Designing a nanobody against a bacterial Rieske domain-containing protein

The target, a bacterial Rieske domain-containing protein: MGARCSAAAVRWDAGASADVPERGRLVVDAGETSVGIFRIDGALHAYENRCAHAGGPICQGLMVPRVVELLDERRAIIGSAFDETDLNIACPWHGAEYSIRTGRHAGKPAIALRRIPVEEVGGRIYVIA

The starting nanobody, numbered sequentially along its chain: QVKLEESGGGLVQAGGSLRLSCAASGSISSIEYVGWFRQAPGKEREFVADISWKSGRPYYADSVKGRFTIYRDNYKNTVYLQMNSLKPEDTAVYYCNALTWTSPDDYWGQGTQVTVSS

This is the structural model for those sequences.
């Protein structure tokens, strides 16, 4: 549907492992596809740099902890906190947030960034796009 | 390809417990996360919990934290969702989901019904 039917995926050398430190990112071109690469909890995650909302450059957005609601004993909202265990990326155009580890929209997980397969071999990073 | 088969759904009274199982087969070495989504009639499918295949680290939706526990048997290719203190609002079809590092696509099970009666 979104991919070209006849085009084969290509393995692109995206750079050194050291270019993407923990909670870091790297944005590269893999042919016609702009790809953002993130490291979270030691693992690489890669996505097309195209927000599912309006197509903005999501992978250049702000990395933020997920916001959680604080509740009292009656379950009324009394404030907010940050969940450092699940980082989001916020689209610079309209602020839509997506989980960095899964690419899913923070509020509607059926909406997601296009996931790009990523490998780390011999100190190098490769994406398949 | 990854195939997912759910089991363990059923009918339970509010306050009760159920344990769901999701058995994974196929290209399991490529799995990053396995977890659960749920969909109640007339509602959008929502995230419940998942677990990192490599590290075993769990993640939960806010609505289930403290009541549900996700875990993996290290010797089996099976992920479990222990659901305690069940509420009528937990009634839904629960779908196992897997993400892999080798494919942009999600893998889904066929779903298992959980019904919580008041």
């Amino acid at each position: 549907m979104g991919a070209r039917c006849s085009a084969a995926a290509v393995r692109w050398d995206a750079g050194a492992s050291a270019d993407v430190p923990e909670r870091g990112r790297l944005v590269v071109d893999a042919g016609e596809t702009s790809v953002g690469i993130f490291r979270i909890d030691g693992a690489l995650h890669a996505y097309e740099n195209r927000c599912a909302h309006a197509g903005g450059p999501i992978c250049q957005g702000l990395m933020v902890p997920r916001v959680v609601e604080l509740l009292d004993e009656r379950r009324a909202i009394i404030g907010s906190a940050f969940d450092e265990t699940d980082l989001n990326i916020a689209c610079p155009w309209h602020g839509a947030e997506y989980s960095i580890r899964t690419g899913r929209h923070a509020g509607k997980p059926a909406i997601a960034l296009r996931r790009i397969p990523v490998e780390e071999v011999g100190g190098r990073i490769y994406v398949i796009a | 390809q990854v195939k997912l088969e759910e089991s363990g759904g059923g009918l339970v009274q509010a306050g009760g417990s159920l344990r769901l199982s999701c058995a994974a087969s196929g290209s399991i070495s490529s799995i990053e996360y396995v977890g659960w989504f749920r969909q109640a009639p007339g509602k959008e499918r929502e995230f419940v919990a998942d677990i990192s295949w490599k590290s075993g680290r769990p993640y939960y939706a806010d609505s289930v934290k403290g009541r549900f526990t996700i875990y993996r048997d290290n010797y089996k290719n099976t992920v479990y969702l222990q659901m305690n203190s069940l509420k009528p609002e937990d009634t839904a079809v629960y779908y196992c989901n897997a993400l892999t590092w080798t494919s942009p696509d999600d893998y889904w099970g066929q779903g298992t019904q959980v019904t919580v009666s008041s």

All structures and binding outcomes here are computed predictions, and none has been checked by experiment.

Trial 1. Q: The binder's I28, in CDR1, has no steady contact with the target. What does I28T do? A: Computed binding stays about the same. Threonine makes no steady contact either, which probably explains the indifference. The starting design remains the current lead.

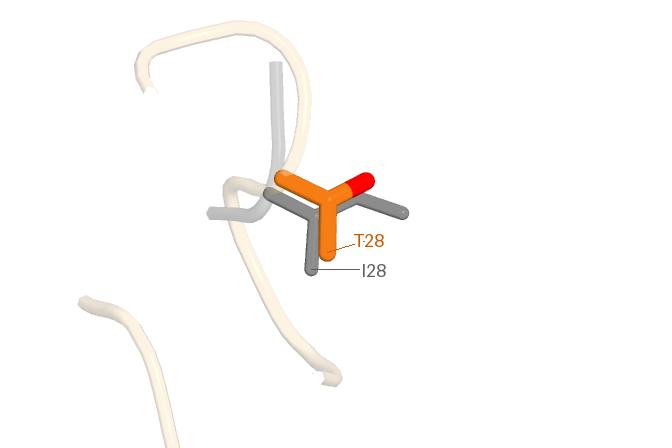
I28T, with no target residue near enough to draw; close-ups show the old side chain in gray, the new in orange and target residues in blue. Each close-up shows one of several predicted models, with close polar atoms joined by dashes; the text goes by what most predictions agree on, which may be fewer bonds.

Trial 2. Q: In CDR3, T100 makes a backbone hydrogen bond to target R115. How does T100V fare? A: It is predicted to bind more weakly and is dropped. No reliable bound structure emerges. Valine has threonine's shape without its hydroxyl, so that polar group may help support the loop.

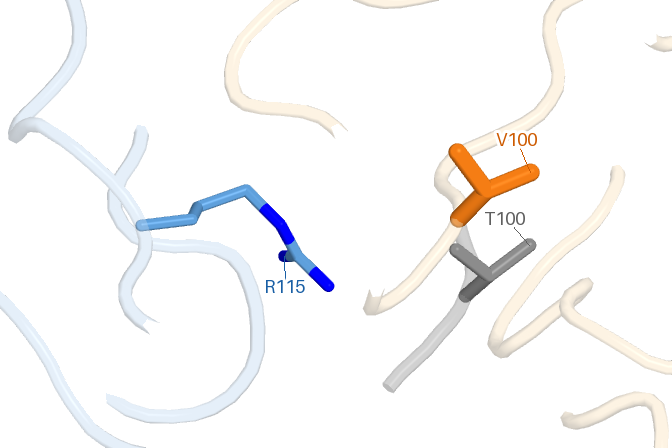
T100V beside target R115.

Trial 3. Q: Y59 in CDR2 hydrogen-bonds to target D41 and lies against target D86 and R101. What follows from Y59W? A: Computed binding goes up, making this the current lead. Tryptophan gives up the hydrogen bond but still rests on target R101. Its broader ring plausibly offers arginine's flat, charged end a better surface.

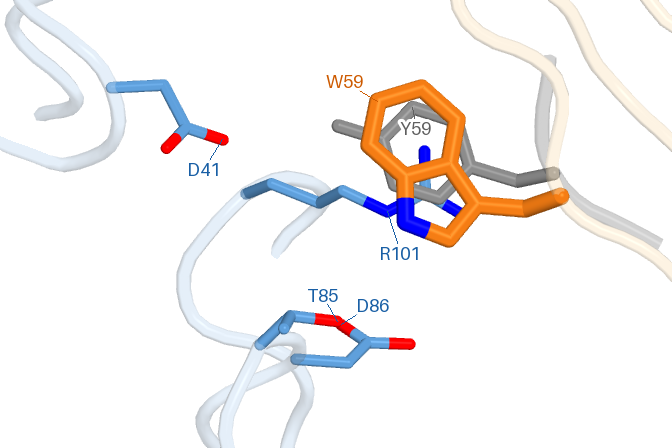
Y59W with target D41, T85, D86 and R101.

Trial 4. Q: I28 is out of contact, while in CDR3, L99 packs against target T102, R104 and R115, and W101 grazes target P117, V118 and E119. What if I28T, L99I and W101S come together? A: The variant is expected to be a stronger binder, and all three edits enter the current lead. T28 stays out of contact, I99 keeps leucine's partners, and S101 forms a backbone-to-backbone hydrogen bond with V118, in a target strand. Binder D106 gains a salt bridge to target R115, while binder T100 loses its bond there. The new strand contact may help, but this trial cannot divide the credit.

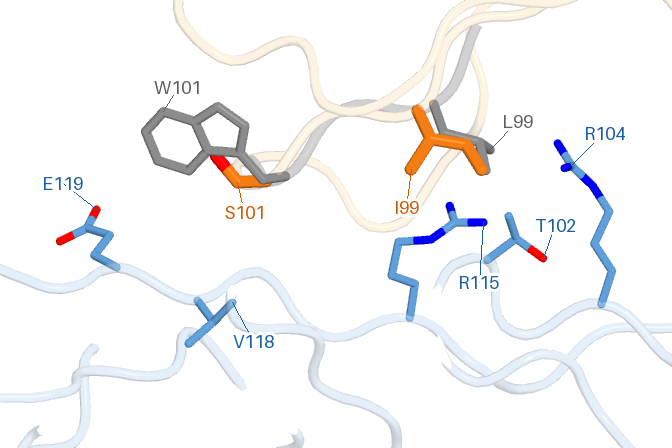
L99I and W101S with target T102, R104, R115, V118 and E119.

Trial 5. Q: P104 in CDR3 rests on target P117, and its backbone hydrogen-bonds to target R115. What is the effect of P104L? A: Computed binding goes down sharply, so proline stays. The model finds no convincing placement for the variant. Proline restricts the backbone, and may hold CDR3 in a shape that fits.

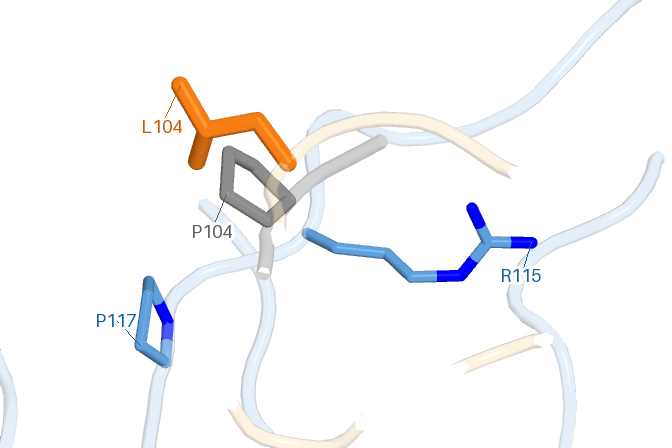
P104L near target R115 and P117.

Trial 6. Q: How does P104I do at that same position, which touches target R115 and P117? A: It is far inferior by the score and is set aside. Isoleucine keeps both contacts, so they do not explain the drop. Losing proline's rigidity remains a plausible cause.

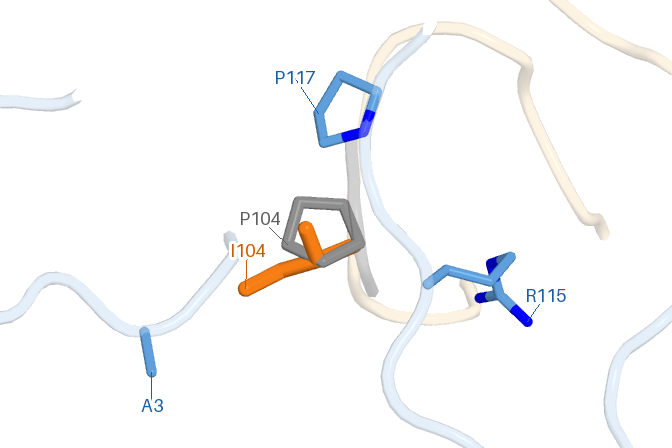
P104I with target A3, R115 and P117.

Trial 7. Q: Y33 in CDR1 lies against target H45 and R101. What happens with Y33T? A: The variant is predicted to bind worse and is not kept. Threonine loses target H45 and only brushes target R101. It is probably too short to replace the ring's surface.

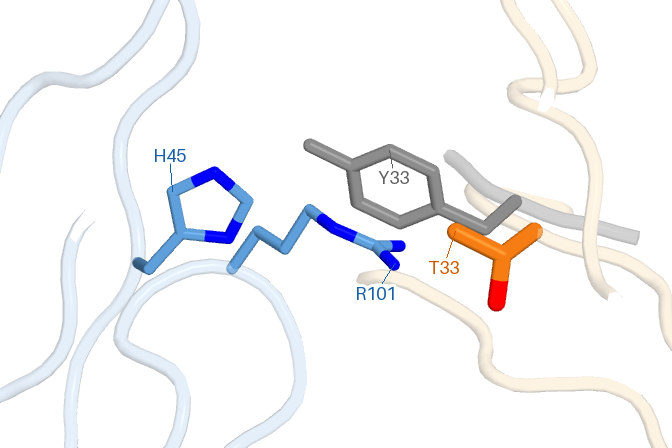
Y33T with target H45 and R101.

Trial 8. Q: E32 in CDR1 hydrogen-bonds to target H45, P104 touches target R115 and P117, and D106 in CDR3 forms salt bridges with target R104 and R115. How do E32T, P104I and D106E fare together? A: A weaker binder is expected, and the current lead stands. T32 has no steady contact, I104 retains only target P117, and E106 bridges only to target R104. Binder S55 gains a hydrogen bond to target D41. The lost links to target R115 may matter, though no single edit can be blamed.

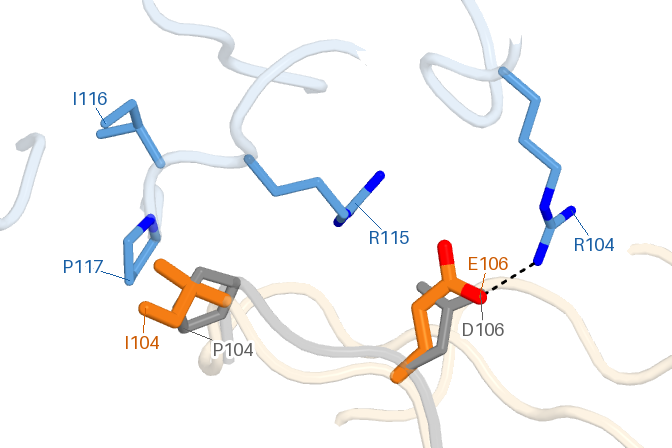
P104I and D106E with target R104, R115, I116 and P117.

Trial 9. Q: W59 rests on target D86 and R101, P104 meets target R115 and P117, and its CDR3 neighbor D105 skims target R115. What comes of W59Y, P104Q and D105L? A: The combination is predicted to bind far more weakly and is discarded. It yields no trustworthy complex. Undoing trial 3 and removing the proline are both suspects, while the part played by D105L is unknown.

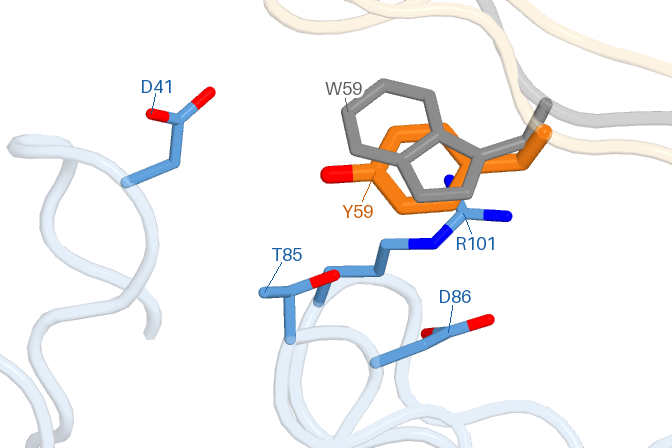
W59Y with target D41, T85, D86 and R101.

Trial 10. Q: Y33 packs against target H45 and the positively charged R101. What does Y33E do? A: Computed binding goes down steeply, and tyrosine stays. Glutamate does form a salt bridge with target R101, and binder F47 picks up target P109, but contact with target H45 is gone. A matching charge apparently cannot replace a ring that reaches both residues.

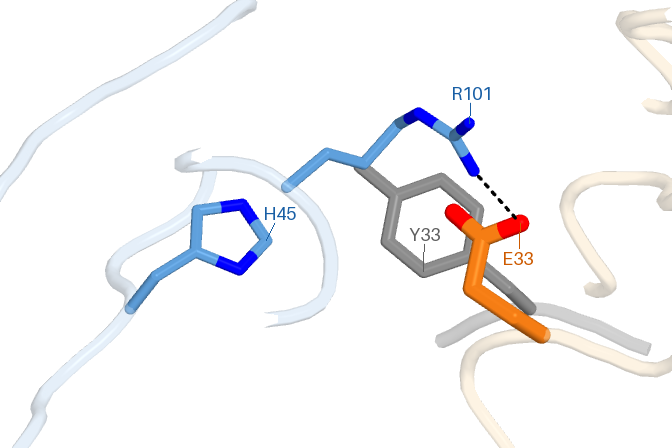
Y33E with target H45 and R101.

Trial 11. Q: The binder's S101 pairs its backbone with that of target V118. What is the result of S101W? A: This variant is inferior by the score, so serine remains. Tryptophan leans on target E119 and the backbone bond disappears, as does a hydrogen bond from binder D62 to target E69. This lone reversal suggests that W101S contributed in trial 4, perhaps because a small residue settles more easily beside the strand.

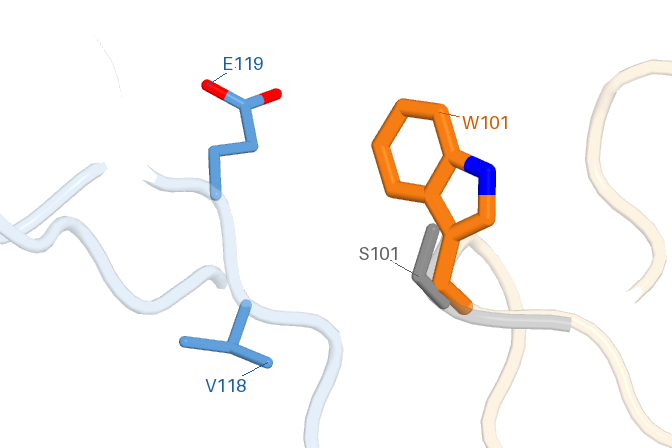
S101W with target V118 and E119.

Trial 12. Q: I99 sits against target T102, R104 and R115. How does I99R fare? A: It is expected to be a much weaker binder and is dropped. No dependable binding position is found. A long, positive side chain between two target arginines probably brings repulsion and crowding.

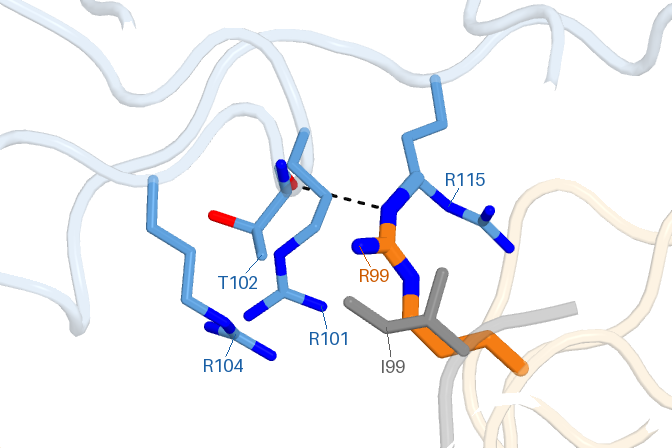
I99R among target R101, T102, R104 and R115.

Trial 13. Q: D50 in CDR2 forms a salt bridge with target R101, I99 touches target T102, R104 and R115, and P104 meets target R115 and P117. What about D50Y, I99L and P104D together? A: Computed binding goes down a long way, leaving the current lead unchanged. The modelled complex is too uncertain to read. Leucine was accommodated in earlier designs, so losing the salt bridge or the proline seems likelier to be responsible, though neither is isolated.

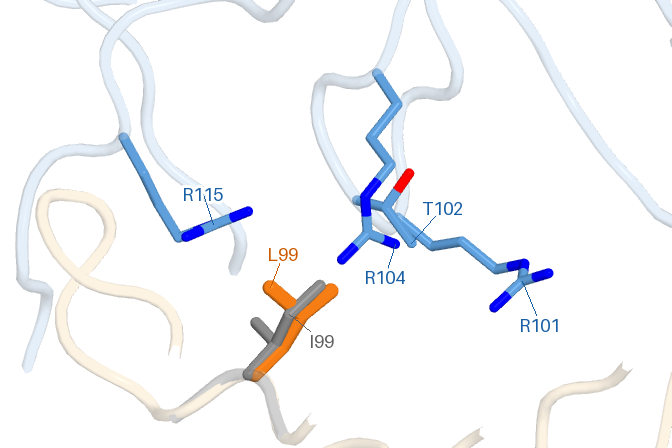
I99L, laid onto the earlier design's pose, with target R101, T102, R104 and R115.

Trial 14. Q: E32 hydrogen-bonds to target H45. What does E32Q change? A: The variant is predicted to bind more tightly and becomes the current lead. Glutamine instead hydrogen-bonds to the backbone of L44, in a target strand. It keeps glutamate's length, and its amide can donate a hydrogen bond as well as accept one, which may suit that backbone.

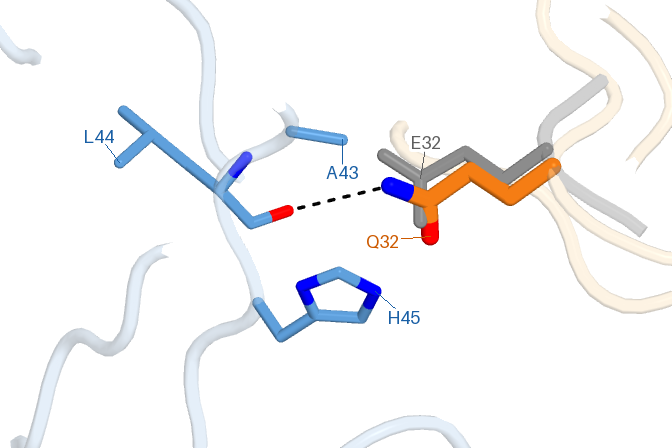
E32Q with target A43, L44 and H45.

Trial 15. Q: D106 forms salt bridges with target R104 and R115. What follows from D106H? A: It is predicted to bind far worse, so aspartate stays. Histidine touches target R104 but makes neither bridge, and the backbone bond to target R115 shifts from binder P104 to binder T100. The arginine pair likely needs a negative partner here.

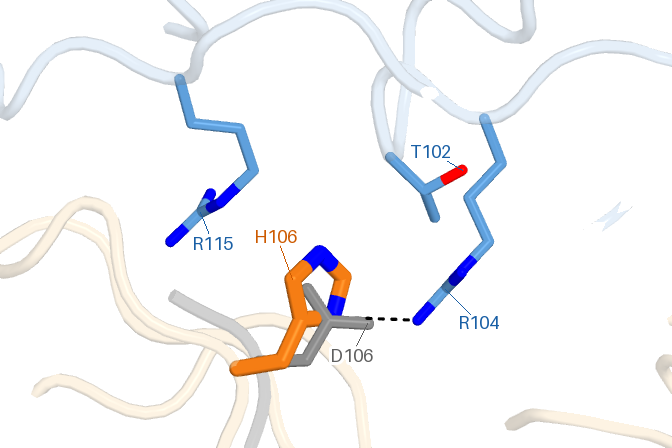
D106H with target T102, R104 and R115.

Trial 16. Q: Q32 bonds to the backbone of target L44, W59 covers target D86 and R101, and S101 pairs with target V118. How do Q32D, W59Y and S101W do? A: Computed binding goes down markedly, and none is kept. D32 hardly reaches target H45, and binder Y33 loses a hydrogen bond to that residue. Y59 regains its bond to target D41, while W101 touches target E119 and this time keeps the bond to target V118. Both aromatic swaps restore residues that did worse in single comparisons, and aspartate may be too short, so the cost is probably shared.

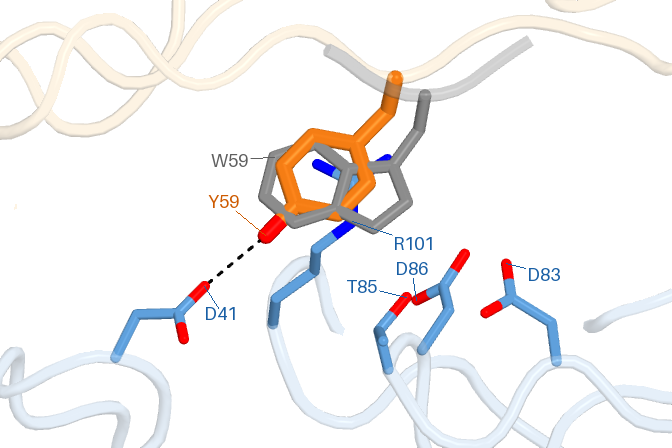
W59Y with target D41, D83, T85, D86 and R101.

Trial 17. Q: Y33 hydrogen-bonds to target H45 and lies against target R101. What happens with Y33N? A: A far weaker binder is expected, and the edit is dropped. Asparagine only grazes target R101 and T102, and binder D62 loses its salt bridge to target R66. Like threonine and glutamate, it seems unable to span what the ring does.

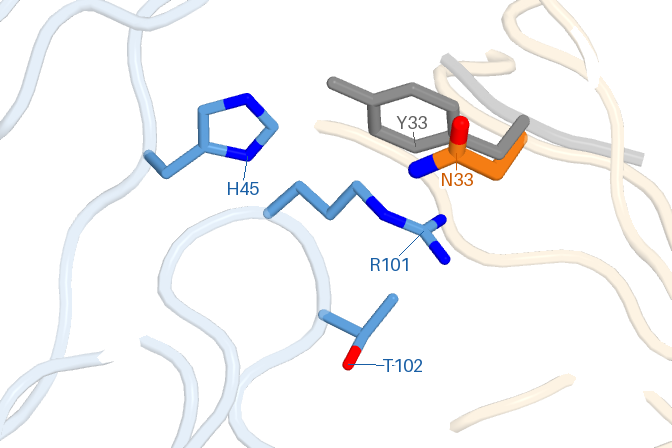
Y33N with target H45, R101 and T102.

The best design is the current lead from trial 14, carrying I28T, E32Q, Y59W, L99I and W101S. Its modelled interface is confident, and it is predicted to bind far better than the start: QVKLEESGGGLVQAGGSLRLSCAASGSTSSIQYVGWFRQAPGKEREFVADISWKSGRPWYADSVKGRFTIYRDNYKNTVYLQMNSLKPEDTAVYYCNAITSTSPDDYWGQGTQVTVSS

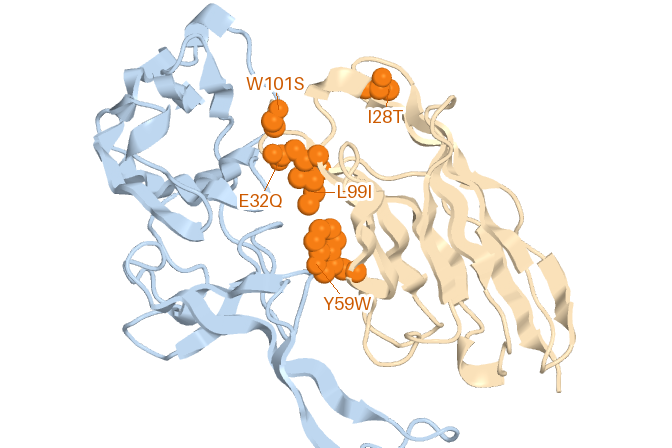
The final complex, target in pale blue and binder in pale orange, with side chains that differ from the start as orange spheres.

The predictions favor a binder that meets this target's arginines with rings and acids. Around target R101, that means tyrosine at binder position 33, tryptophan at 59 and probably the salt bridge from D50. At target R104 and R115, they favor aspartate at 106 and an aliphatic residue such as isoleucine at 99, with threonine at 100 and proline at 104 likely supporting CDR3. Along the target's strands, glutamine suits binder position 32 and serine suits 101, each bonding to backbone. Binder F37, R57, D62 and N97 also contact the target but were never varied, and position 28 appears to matter little.

The changes the predictions argue against are replacing the ring at 33 with a smaller polar or acidic side chain, putting positive charge at 99, adding bulk at 101, and giving up the proline at 104 or the negative charge at 106.